Design review of a helical minibinder for UPF0102 protein DCR49_06690

A phenylalanine on one strand of the target stood out at this site, lying beside a helical surface rich in lysines. The target was UPF0102 protein DCR49_06690 from a Delongbacteria bacterium, possibly a single domain of it. All structures and outcomes here are model predictions, and experiments might show different effects on binding.

Target sequence: MVTSKTDNKKTGNMGEDIAAQFLEDKGFRIIQRNFRYSTFGEIDIIAKQNEYLVFIEVKTYKTEEFGEPFLLVNRKKQEKIRKLAQIFMLQKKITDIDCRFDVIGIKIGKGDLGNLINHIDNAF

Starting binder, 68 residues: GLTAEERYEFAYMDAIIAFMRTALDLKRDIRRGRATPEVLEEYRQKFENVLREFLEDVKEIVENPDEQ

Structure prediction before any mutation:
Amino acid sequence: MVTSKTDNKKTGNMGEDIAAQFLEDKGFRIIQRNFRYSTFGEIDIIAKQNEYLVFIEVKTYKTEEFGEPFLLVNRKKQEKIRKLAQIFMLQKKITDIDCRFDVIGIKIGKGDLGNLINHIDNAF
Amino acid sequence: GLTAEERYEFAYMDAIIAFMRTALDLKRDIRRGRATPEVLEEYRQKFENVLREFLEDVKEIVENPDEQ
């Protein structure tokens, strides 16, 4: 049994799709996915909920070590996401909306088992 | 902390953000007929400040490559 980079990418893509559907089911409106600017990085999901523009980091897990500490986004990544959000808002000329940064953890189910989803509002 | 390369990347992102914001504000003033000589001088100073801040950040990175 050997996990490859291709398998990890498929898992990550599945996790993001699951998160997007989860958000839509909760009434979020997906604005954009995989927003990138230059070589600075990317924001996984940008969505609107009520009066908030929400920037979402998706973390996909396969391990039993799933928990709140593993859902934390390190400070470097937080700062990159904040700057990317500013760039997105400038490009879209968005000036009068409150922003929020969320994290969604996805543990992909096996066989008939459902997925486990943990959504942390205002994660940072 | 951050490596010198990471600090440079963040300084670069900050400069891009400040430039974009300033340029969009200027475009809005032009479109609304508010770009008087006095307003254009204010924007000149704003753009100079963006560049100055970036170069000061770069100088600090070069002088202190191991800052935490």

The binder laid its first helix along the target's helical residues from K76 to L90, with one flank against target Y37 and F40. Every replacement was made in the binder, and each mutant was compared with the working design, the best one up to that point.

1. F10I replaced a phenylalanine in the binder's first helix that lay against target E79, K80 and K83. Predicted affinity decreased sharply, and the mutant could not be placed reliably on the target. A flat ring can cover the hydrocarbon stems of these charged side chains, which the smaller, branched isoleucine probably could not do.

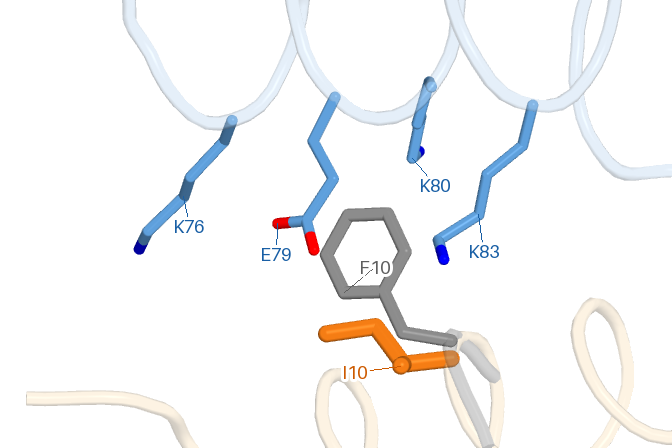
F10I is shown with the old side chain in gray, the new one in orange, and target K76, E79, K80 and K83 in blue. The close-ups each come from a single predicted structure, whose polar contacts are dashed; the description keeps to bonds found in a majority of the models.

2. I17V removed one carbon from a binder side chain that touched target K83, Q86 and I87. The replacement was predicted to be very damaging. No dependable bound structure emerged, so the cause was uncertain, but isoleucine may have filled this spot too exactly to be shortened.

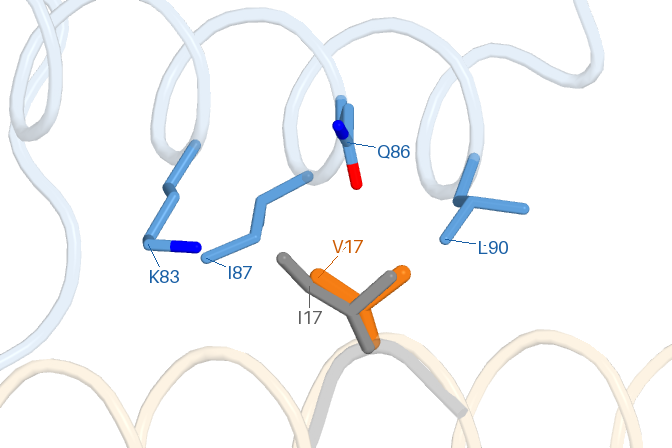
I17V is shown with target K83, Q86, I87 and L90.

3. L24H put a polar ring where the binder's leucine had met target L90. It was predicted to be harmless, though no improvement. Histidine still rested on L90, suggesting that this position near the end of the interface did not strictly need a hydrophobic residue.

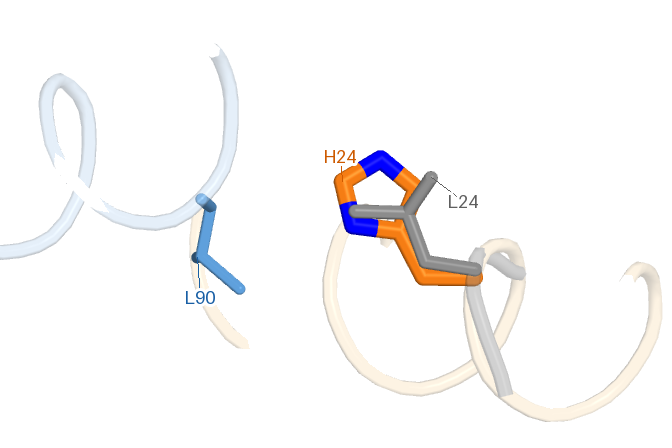
L24H is shown beside target L90.

4. R21K exchanged a binder arginine that hydrogen-bonded to target Q86 and leaned on L90. Predicted affinity was about the same. Lysine kept the L90 contact without the hydrogen bond, so that bond apparently contributed little.

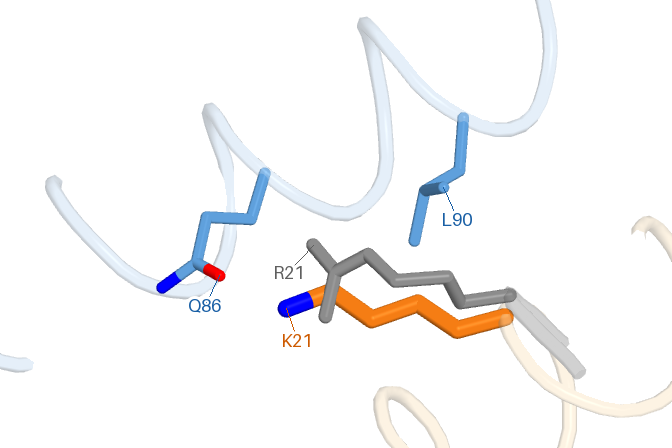
R21K is shown with target Q86 and L90.

5. L2Y altered the binder's N-terminal loop, where leucine lay against target K76. Predicted affinity increased, and the mutant became the working design. Tyrosine retained the K76 contact and added a hydrogen bond to target E79. Either that bond or the broader surface of the ring could have accounted for the gain.

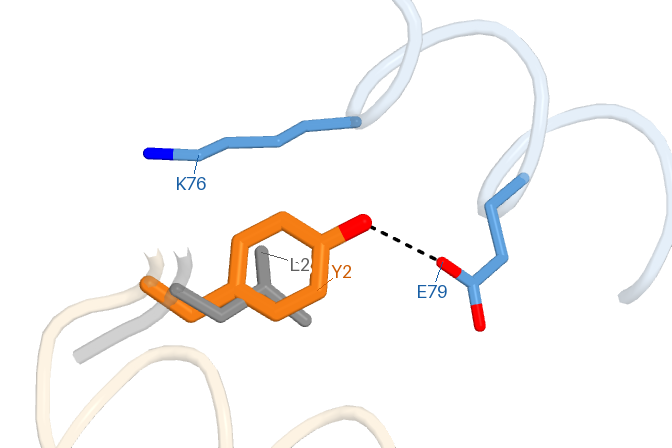
L2Y is shown with target K76 and E79.

6. Y2E substituted an acid for that tyrosine and its contacts with target K76 and E79. This mutant was inferior by the score, and Y2 stayed. Glutamate touched K76 but formed no salt bridge with it, and the bond to E79 was gone. Losing the ring and bringing a negative charge toward E79 were both plausible costs.

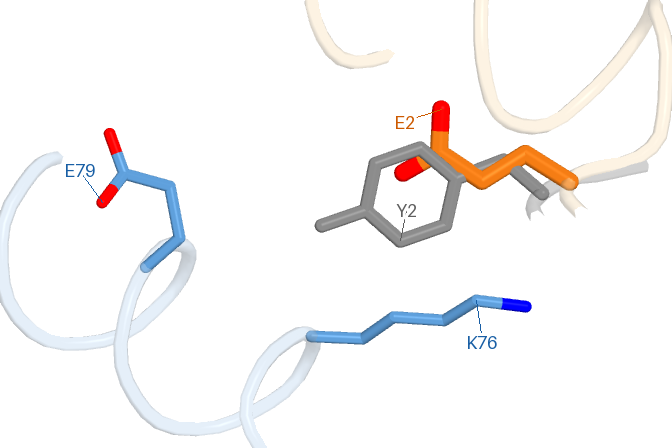
Y2E is shown with target K76 and E79.

7. Y12F took the hydroxyl off a binder tyrosine that sat against target F40. The replacement was predicted to be tolerated, with no clear gain, and was not kept. Phenylalanine met F40 as well, implying that the hydroxyl was dispensable.

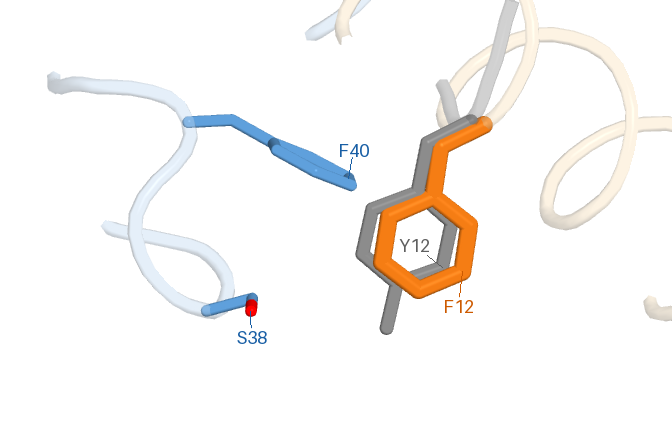
Y12F is shown with target S38 and F40.

8. F10W enlarged the binder ring that covered target E79, K80 and K83. Predicted affinity was much lower, and the model gave no trustworthy binding arrangement. Since isoleucine had also fared badly, the position seemed to call for the particular size and shape of phenylalanine.

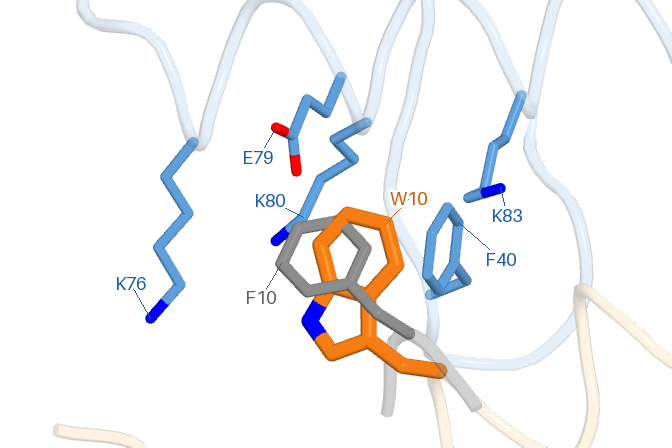
F10W is shown with target F40, K76, E79, K80 and K83.

9. I16W introduced a large aromatic residue where the binder's isoleucine touched target Y37. It was predicted to be harmful. Tryptophan both contacted Y37 and hydrogen-bonded to it, so the contacts did not explain the decline. Its bulk may have been awkward to accommodate.

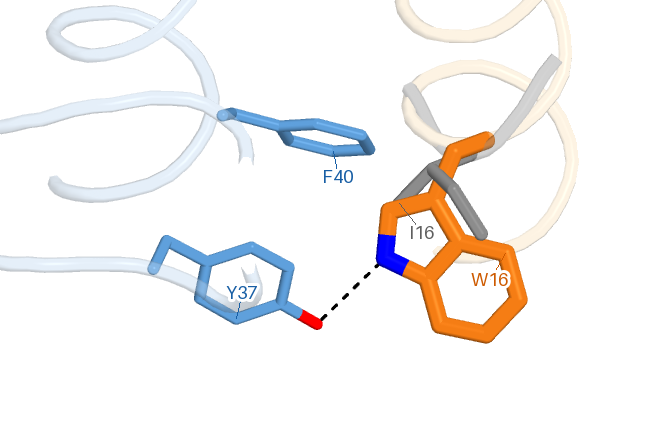
I16W is shown with target Y37 and F40.

10. E6R reversed the charge of a binder glutamate that lay along target K76 and formed a salt bridge with it. Predicted affinity decreased steeply. Arginine remained against K76, now with two positive charges close together, and the switch from attraction to repulsion was the likely cause.

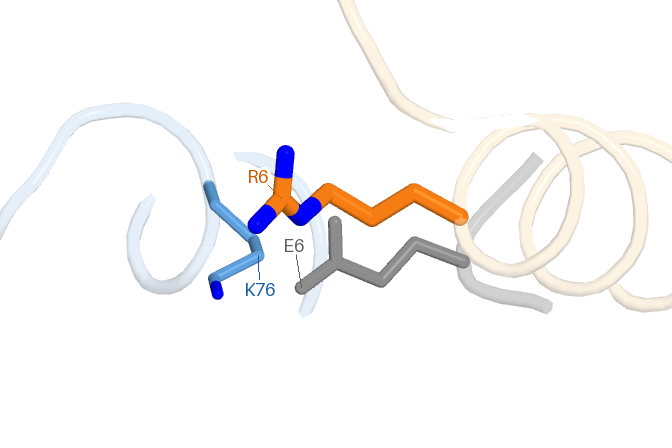
E6R is shown beside target K76.

11. E6D+Y12Q shortened the binder acid paired with target K76 and replaced the tyrosine on target F40 with glutamine. Together they were predicted to be advantageous, and both entered the working design. D6 preserved the salt bridge and Q12 still touched F40. Binder F10 gained a contact with K76, while the backbone of binder G1 lost its hydrogen bond to that lysine. The shorter acid may have let K76 settle against F10, but neither replacement was tried alone, so the credit could not be assigned.

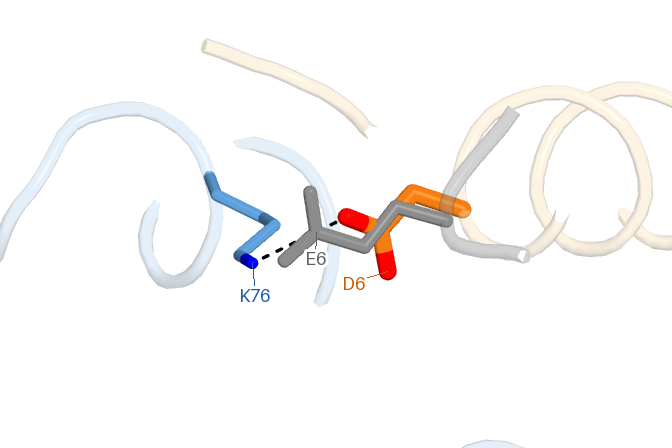
E6D is shown beside target K76.

12. E9R placed a positive charge where the binder's glutamate had rested on target F40 and formed a salt bridge with K80. Predicted affinity was lower. Arginine lost the bridge and only grazed F40, and a new contact between binder Y2 and target E79 did not make up for it. The acid probably suited this spot by serving the ring and the lysine at once.

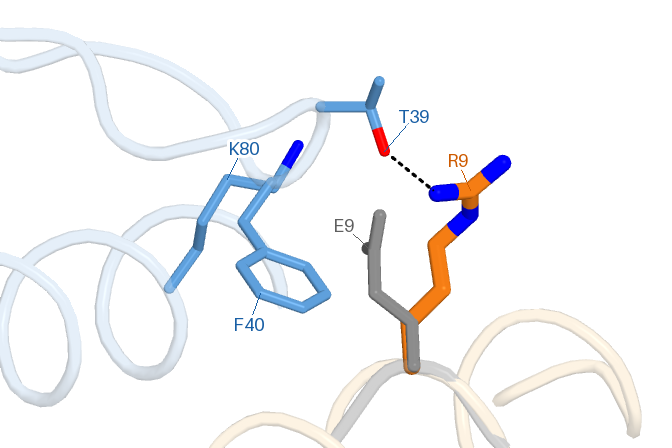
E9R is shown with target T39, F40 and K80.

13. K27E reversed the charge of a binder lysine that sat close to K93, in a target loop at the far end of the site. The replacement was predicted to be helpful and was carried forward. Glutamate formed a salt bridge with K93, which likely turned an unfavorable pairing into an attractive one.

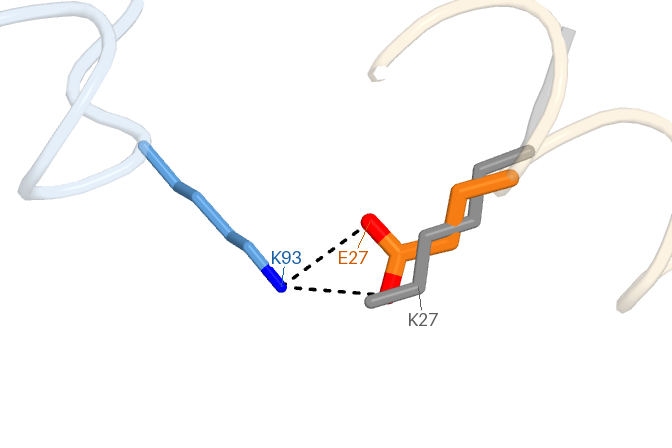
K27E is shown beside target K93.

14. Y2S+F10E removed two binder rings. Y2 had by then been touching only target K76, and F10 covered K76, E79, K80 and K83. The mutant was far inferior by the score. Serine made no lasting contact with the target, while glutamate formed a salt bridge with K83 but also came near the negative E79. Lost ring packing and charge repulsion probably outweighed the bridge, although the share of each replacement was unknown.

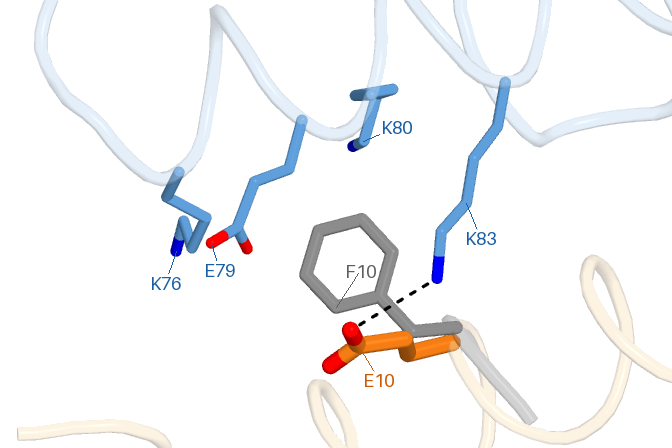
F10E is shown with target K76, E79, K80 and K83.

15. M13K put a charge in place of the binder methionine that reached target F40, K83 and L84. It was predicted to be severely harmful, and no credible complex was obtained. Lysine resembles methionine in length, but its charged tip was presumably ill suited to a largely hydrophobic spot bordered by target lysines.

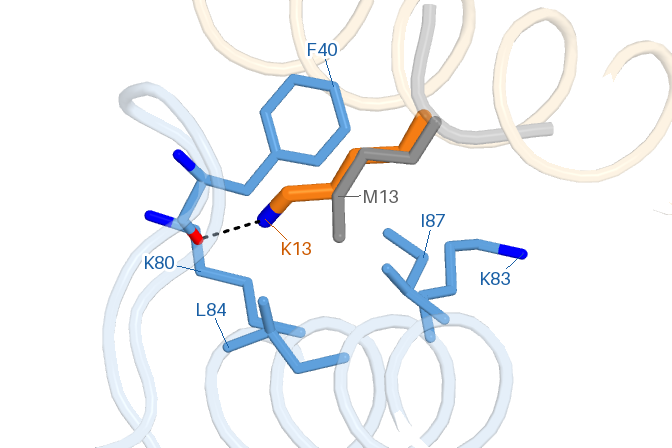
M13K is shown with target F40, K80, K83, L84 and I87.

16. D6Q swapped the binder aspartate, salt-bridged to target K76, for a longer neutral amide. Predicted affinity decreased. Glutamine touched K76 and hydrogen-bonded to it, the bond from the binder's G1 backbone returned, and F10 lost its K76 contact. Taken with E6R, this suggested that position 6 did best with a negative charge, for which neutral hydrogen bonds were an incomplete substitute.

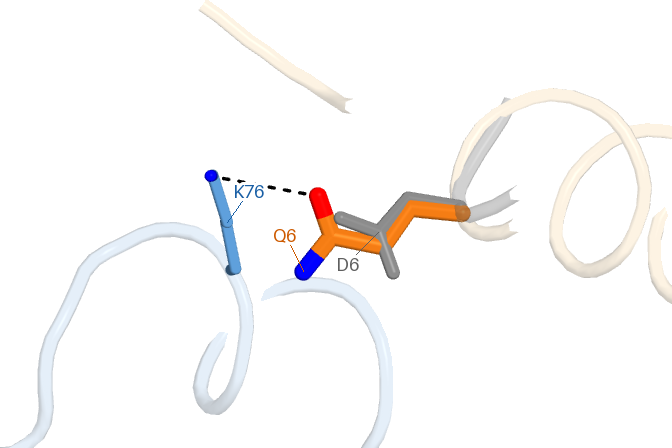
D6Q is shown beside target K76.

17. F10K+D14Y replaced both the binder ring spanning target K76, E79, K80 and K83 and the aspartate that formed a salt bridge with K83. Predicted affinity was far lower, and the binding position became uncertain. The mutant gave up a ring and an acid while adding positive charge opposite several lysines, any of which could have hurt. The effect of D14Y alone remained unknown.

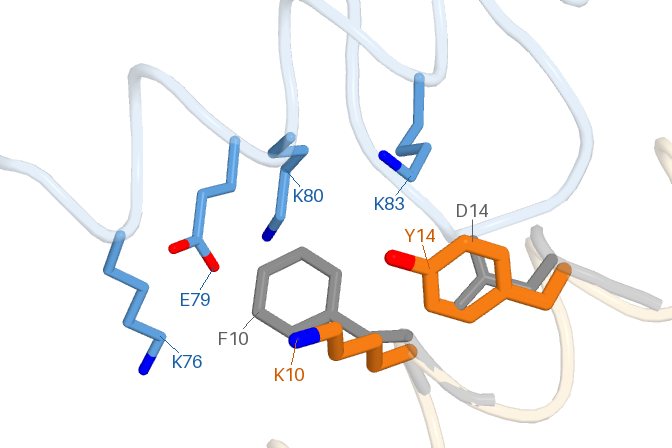
F10K+D14Y is shown with target K76, E79, K80 and K83.

The best design overall was the working design from mutant 13, which carried L2Y+E6D+Y12Q+K27E. Its predicted affinity was much higher than that of the starting binder, and its interface was modelled with confidence.

Final binder: GYTAEDRYEFAQMDAIIAFMRTALDLERDIRRGRATPEVLEEYRQKFENVLREFLEDVKEIVENPDEQ

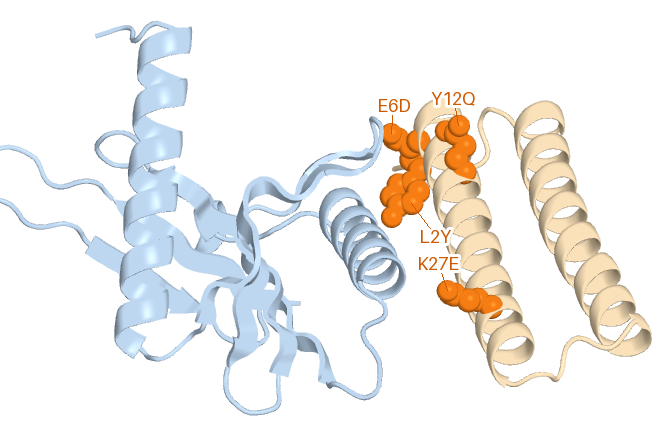
The whole final complex is shown with the target in pale blue, the binder in pale orange, and the side chains that differ from the start as orange spheres.

The predictions favored a closely fitted hydrophobic center on the binder's first helix. That meant F10 across the stems of target K76, E79, K80 and K83, M13 against F40, K83 and L84, and I17 against K83, Q86, I87 and L90. Every mutant that altered one of these three did much worse. Alongside them, isoleucine was preferred to tryptophan at binder position 16, facing target Y37 and F40, while the untested M20 touched target L90 and Q91.

Around that center, the predictions favored acids opposite the target's lysines: binder D6 for K76, E9 for K80 and E27 for K93. Binder D14 paired with K83 in the same way but was never changed alone. Tyrosine was the best residue tried at binder position 2, beside target K76, and positions 12, 21 and 24 allowed some variety. The things to avoid were positive charge facing the target's lysines, charged or resized side chains in the center, and giving up a good fit for an extra hydrogen bond or salt bridge.